Mutating a minibinder against a bacterial thioredoxin domain-containing protein

Target sequence: MKIKSILTITLAIIISNFSYAQEKTATTQQIFTKSLEQATHENKNVFIIFRASWCSNCKKMDASMNAASTKKLFNENYVIKHLVVLESKNKKHLENAGSEDFLKKYGGDKQGVPFWLIFDSNGNLLADSKMVENEFVLKEKGRNIGCPAADNEVEAFIYKLKETSNLSDIELAIIAKQFKLNNPN

Starting binder sequence: MSEPFSPKERQQAVREARRKLIVLVQQDPSPEARREIIQAYRQAESMTDRELRELIARAQAALERLQQ

Here is the predicted structure of the unmutated complex.
Amino acid sequence: MKIKSILTITLAIIISNFSYAQEKTATTQQIFTKSLEQATHENKNVFIIFRASWCSNCKKMDASMNAASTKKLFNENYVIKHLVVLESKNKKHLENAGSEDFLKKYGGDKQGVPFWLIFDSNGNLLADSKMVENEFVLKEKGRNIGCPAADNEVEAFIYKLKETSNLSDIELAIIAKQFKLNNPN
Amino acid sequence: MSEPFSPKERQQAVREARRKLIVLVQQDPSPEARREIIQAYRQAESMTDRELRELIARAQAALERLQQ
């Protein structure tokens, strides 16, 4: 089935112009819907990262994903979007509308940030940032990995990337090396 | 009669099967169905090519039934 309509065409034009002008004030629904559309067009999955302005580990996550060795690897395999959550009372205007409800829907509201989710282009959840000890990438129990740093956290993260992307073992090793730099020892 | 997977095709087929099983587990299956889904997920890398094709087909059919 092909979804083509006058509304779809008109909405795409409006969304394109609107997205350029509104990226920093966009609602959660706008960000997520556009991420799925982009992922469909580019044959990628969607990587959503929940963050807050006070969160130092969120900055480490962004830096590790945007390092010279890793930036292309992530951007070629994922449409990456950030949602702002958990701001203090006087900074709630920084949050994307609906972001805390979206966080709660996926069980992140008691996990801290960064909390991340990986979706397919149809909006189905494939992986989350909870720590797992086995091969299954989703588990109901487990602490939030956050920004991977410890060896077991990086190993769990790499397994989730392997299952949700086309990254090669060599590329995954490059990512693992970059994230292990976050380990304070 | 299906041809054997190349190594790259087999890796892609395992990932395809597993992604479908992940979506199925999100549909609040019975405890028994959930155990079967997780077991199939774990076993996918050790399945024969025929079993893997059958798993992909069954998982796809299950997903289509949920769409009604």
């Amino acid at each position: 089935m092909k979804i083509k309509s006058i509304l779809t065409i008109t909405l795409a034009i409006i969304i394109s112009n609107f997205s350029y002008a509104q990226e920093k004030t966009a609602t959660t629904q706008q960000i997520f819907t556009k991420s799925l559309e982009q992922a469909t067009h580019e044959n990628k999955n969607v990587f959503i990262i929940f963050r807050a302005s006070w969160c130092s580990n969120c900055k480490k996550m962004d830096a590790s994903m945007n390092a010279a060795s890793t930036k292309k690897l992530f951007n070629e395999n994922y449409v990456i979007k950030h949602l702002v959550v958990l701001e203090s009372k006087n900074k709630k205007h920084l949050e994307n509308a609906g972001s805390e409800d979206f966080l709660k829907k996926y069980g992140g509201d008691k996990q801290g940030v960064p909390f991340w989710l990986i979706f397919d282009s149809n909006g189905n959840l494939l992986a989350d940032s909870k720590m797992v000890e086995n091969e299954f990438v989703l588990k109901e129990k487990g602490r939030n990995i956050g920004c991977p740093a410890a060896d077991n956290e990086v190993e769990a993260f790499i397994y989730k990337l392997k299952e949700t992307s086309n990254l090669s073992d060599i590329e995954l090793a490059i990512i693992a090396k970059q994230f292990k730099l976050n380990n304070p020892n | 009669m299906s041809e054997p997977f190349s190594p790259k095709e087999r890796q892609q087929a395992v990932r395809e099967a597993r992604r479908k099983l992940i979506v199925l587990v999100q549909q609040d299956p019975s405890p028994e169905a959930r155990r079967e889904i997780i077991q199939a997920y774990r076993q996918a890398e050790s399945m024969t090519d025929r079993e893997l094709r059958e798993l992909i087909a069954r998982a796809q059919a299950a997903l289509e039934r949920l769409q009604q």

Two binder helices face a target site that combines hydrophobic residues (L126, F136, V137, L138) with a polar stretch from K162 to S165. All structures and binding effects here are predictions, as none of these binders has been made or assayed. Each variant is built from and compared with the working design, the best so far. Mutations are always in the binder.

Problem: What do R19A and Q26N, both in helix 1, do?

Solution: Predicted binding is weaker. R19 hydrogen-bonds to the backbone of target E163 and S165, and Q26 rests against target L138. Shorter side chains may not reach, though the variant has no reliable pose to show this.

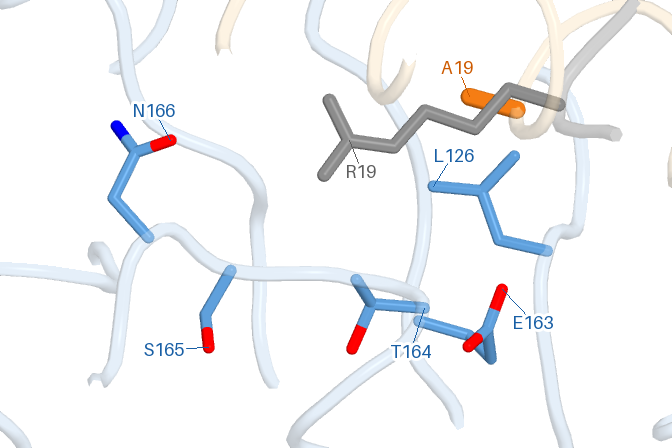
R19A near target E163 and S165, with the old side chain gray, the new one orange and target residues blue. Each close-up shows one of several predicted models, with close polar atoms joined by dashes; only those that persist from model to model count as bonds in the text.

Problem: How does V23S in helix 1 fare with Y41H in helix 2?

Solution: The pair brings a predicted loss. V23 touches target N124, while Y41 lies against target E135 and F136 and hydrogen-bonds to Y159 and the E135 backbone. The new contacts are uncertain, and this variant cannot separate the mutations.

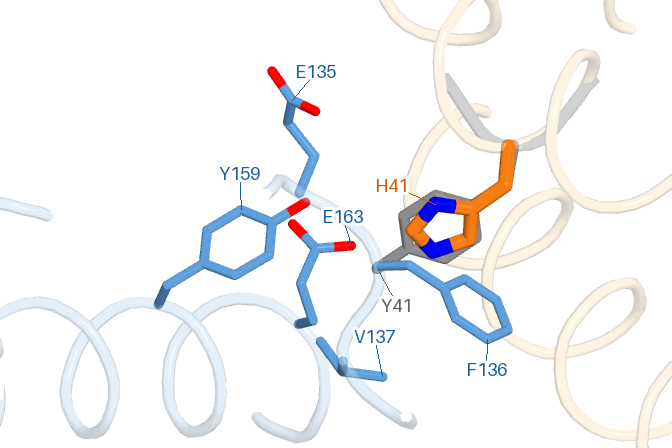
Y41H overlaid on the earlier pose, near target F136 and Y159.

Problem: What follows from E16A and Q26N in helix 1?

Solution: Predicted binding weakens, leaving no dependable pose. E16 has no steady target partner, so suspicion falls on shortening Q26 beside target L138, although Q26N is never tried alone.

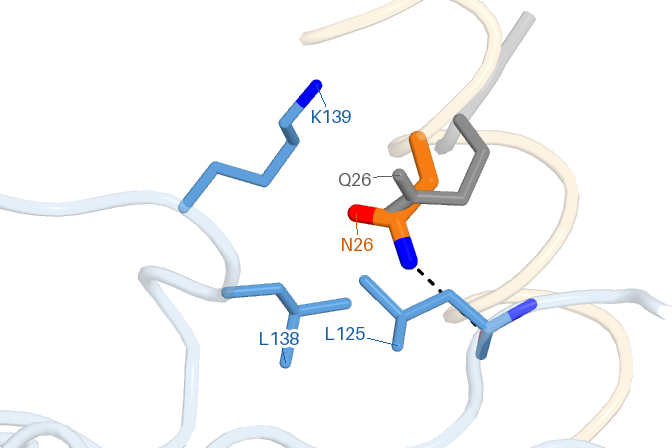
Q26N beside target L125 and L138.

Problem: Do the neighbouring mutations I22R and V23I help or hurt?

Solution: They give a predicted loss. I22 nestles among target L126, V137 and L138, where a charge is probably unwelcome. The variant cannot be placed reliably, and enlarging V23 beside target N124 may also matter.

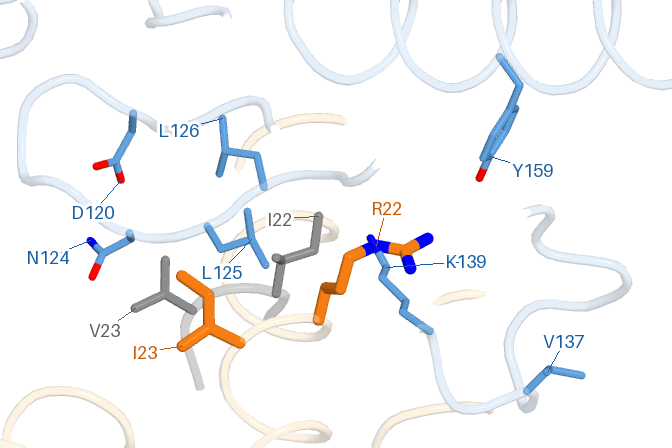
I22R and V23I near target N124, L126 and V137.

Problem: What happens with R18K and Y41I, one on each helix?

Solution: Binding is predicted to be weaker, with the pose unresolved. R18 forms a salt bridge with target E163, and lysine keeps that charge. Isoleucine offers neither Y41's ring against target F136 nor a side-chain hydrogen bond, a plausible cost.

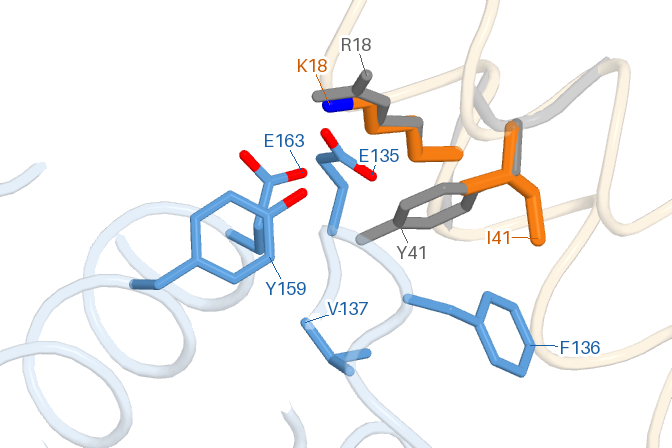
Y41I and R18K overlaid on the earlier pose, near target F136 and E163.

Problem: How do R34Q and R42T in helix 2 perform?

Solution: The result is a predicted loss. R34 pairs with target E140, and R42 grazes target N134 and E135. Removing positive charges near these glutamates may hurt, but no trustworthy pose confirms it.

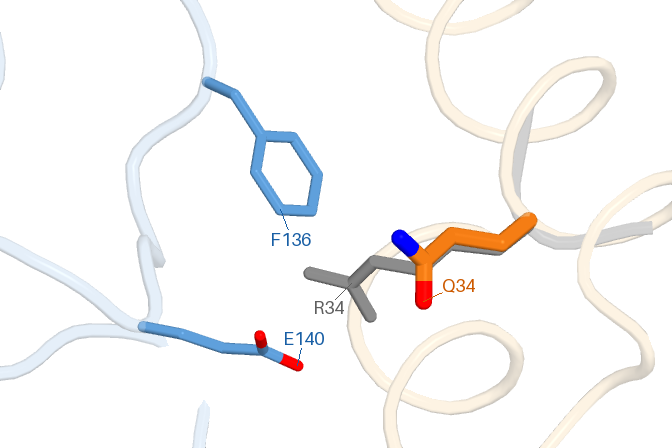
R34Q overlaid on the earlier pose, near target F136 and E140.

Problem: What does Y41H do alone, still in the starting binder?

Solution: Predicted binding is far stronger, and this becomes the working design. Histidine keeps a ring against target F136 and trades tyrosine's hydrogen bonds for one to target E163, which may suit the smaller ring. Binder R15 gains a backbone bond to target L167, while R19 loses its bond to target S165. R34's salt bridge also disappears, so it seems dispensable here. This result implicates V23S in the earlier paired loss.

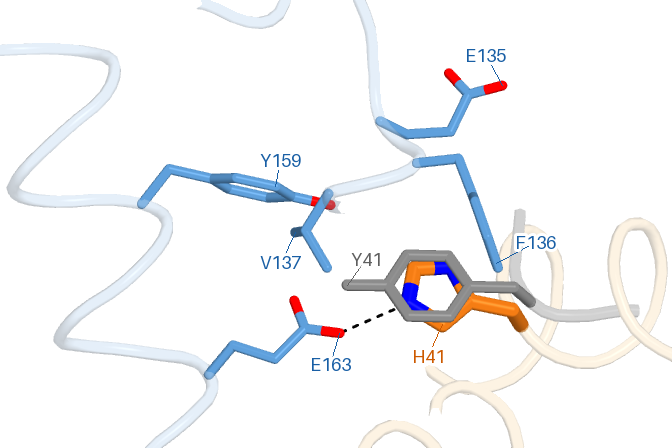
Y41H among target F136, Y159 and E163.

Problem: What comes of adding Q12F and R18K in helix 1?

Solution: There is a predicted gain, and both are kept. F12 lies against target N166 as glutamine did, perhaps with a broader surface. K18 retains the salt bridge to target E163 but loses arginine's hydrogen bond to Y159. Binder I22 gains target F136 and loses L138. Neither mutation can take sole credit.

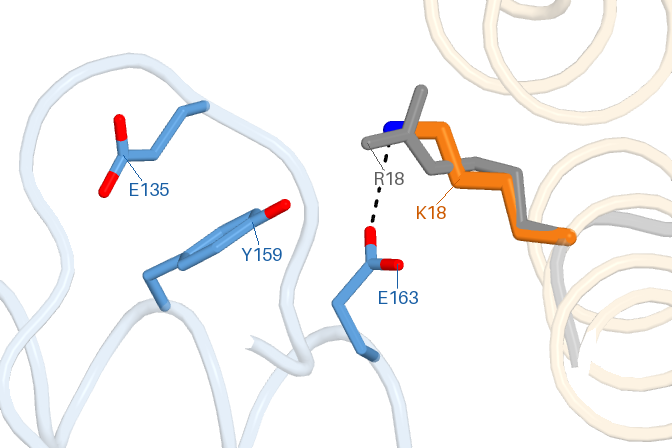
R18K near target Y159 and E163.

Problem: How do S6T in a loop and K18R and V25H in helix 1 fare?

Solution: Predicted binding strengthens, and all three carry forward. Position 6 stays free of steady target contacts, R18 keeps the bridge to target E163, and H25 meets target F136 as valine did. Binder Q26 loses a backbone bond to target L125. These contacts do not explain the gain.

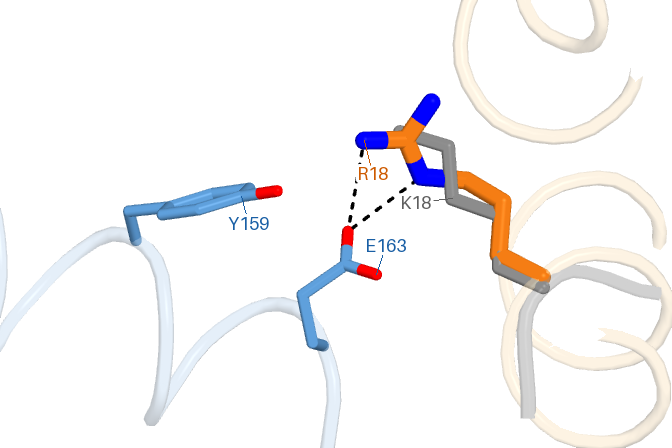
K18R beside target Y159 and E163.

Problem: What is the effect of Q11K in helix 1?

Solution: It causes a large predicted loss. Q11 only brushes target D169, and lysine finds no steady partner. Nearby, binder F12 loses target N166, and binder R15 exchanges contact with target K162 for a hydrogen bond to N166. The harm may be indirect, but its size is unexplained.

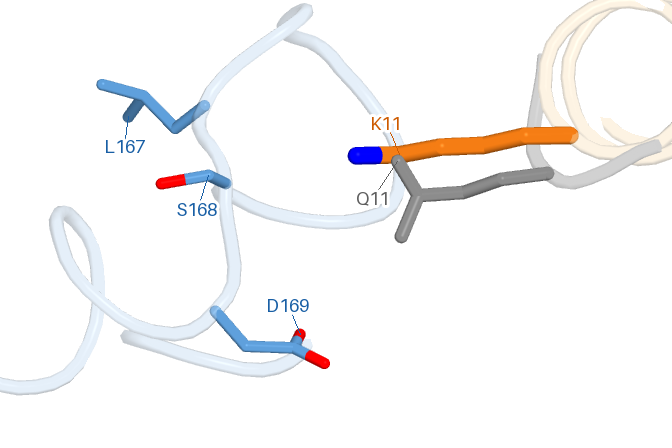
Q11K near target L167, S168 and D169.

Problem: What do R15K, R18A and R19L do together in helix 1?

Solution: Predicted binding is far weaker, and no credible pose emerges. R15 hydrogen-bonds to the target backbone at S165 and L167, R19 does so at E163, and R18 pairs with E163's charge. Alanine and leucine side chains cannot make such bonds and lysine has fewer donors, so this network probably unravels.

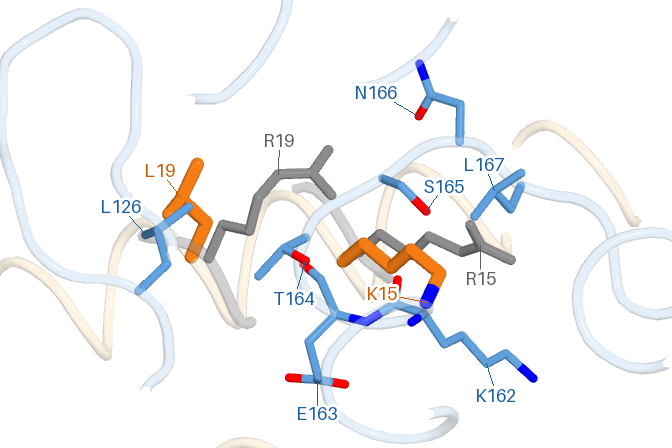
R15K and R19L overlaid on the earlier pose, near target E163, S165 and L167.

Problem: What about Q27R at the end of helix 1 and D28E in the following loop?

Solution: They yield a predicted gain and join the working design. Q27 scarcely reaches target N124, whereas the longer arginine hydrogen-bonds to it. Binder I22 regains target L138, and Q26 its bond to target L125. Position 28 has no steady contact either way, making Q27R the likelier contributor, though it is not isolated.

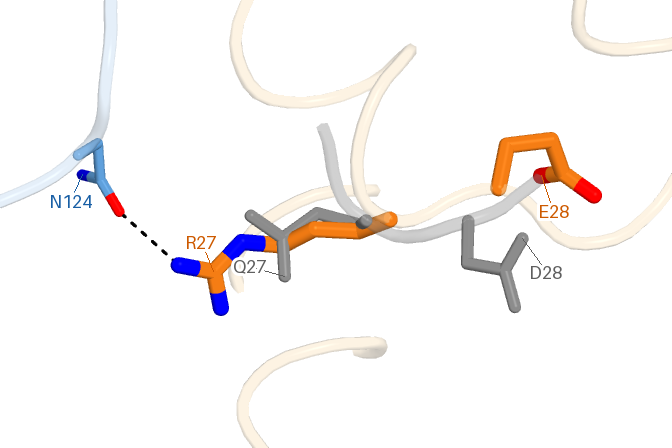
Q27R and D28E with target N124.

Problem: How does V23G combine with I38F and H41F in helix 2?

Solution: The predicted loss is large, and the placement uncertain. Glycine removes the side chain touching target N124 and may loosen the helix. I38 and H41 both meet target F136, where phenylalanines could crowd each other, and F41 cannot hydrogen-bond to target E163.

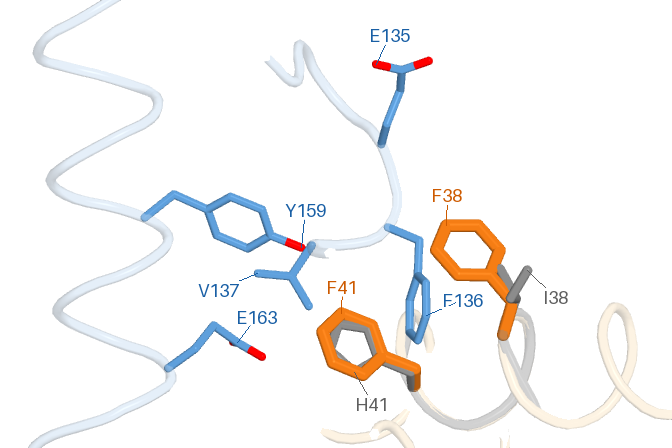
H41F and I38F overlaid on the earlier pose, near target F136 and E163.

Problem: What results from R15E and I22L in helix 1?

Solution: Binding is predicted to be much weaker, without a settled pose. Glutamate cannot donate R15's hydrogen bonds to the target backbone. Leucine branches differently from I22 and may fit target L126, F136, V137 and L138 less well. Either could be responsible.

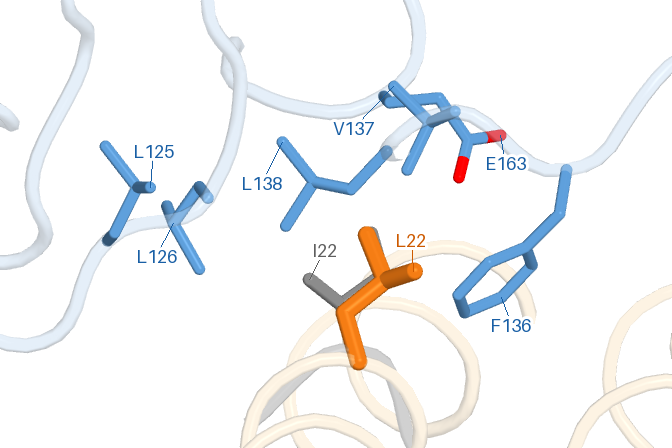
I22L overlaid on the earlier pose, near target L126, F136 and L138.

Problem: How do F12Y and I22Y in helix 1 fare?

Solution: Predicted binding falls sharply, and the new contacts cannot be assigned. F12Y adds a hydroxyl beside target N166, while I22Y brings a bulky, partly polar ring to the hydrophobic patch. Crowding there is a plausible but unproven cause.

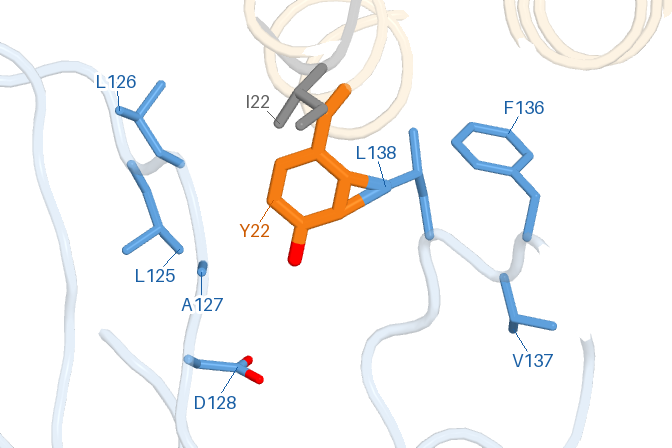
I22Y near target L126, V137 and L138.

The best design overall carries S6T, Q12F, V25H, Q27R, D28E and Y41H. Its interface is confidently modelled, and its predicted binding is far stronger than the starting binder's.

Final sequence: MSEPFTPKERQFAVREARRKLIVLHQREPSPEARREIIQAHRQAESMTDRELRELIARAQAALERLQQ

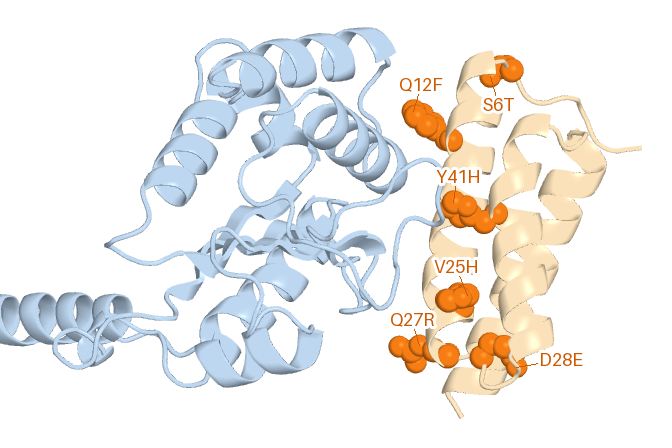
The final complex, with the target pale blue, the binder pale orange and side chains that differ from the start as orange spheres.

The predictions favor histidine at binder position 41, touching target F136 and hydrogen-bonding to E163, the only gain traced to a single mutation. They favor I22 on the hydrophobic patch, supported by binder H25, Q26 and I38, with V23 and R27 at target N124. Along the polar stretch, they favor R15 and R19 as donors to the target backbone, a positive residue at 18 for target E163, and F12 against target N166. They argue against Q11K and, on the less direct evidence of combined mutations, against replacing I22, shrinking V23 or Q26, stripping the arginine network, or placing a nonpolar side chain at 41.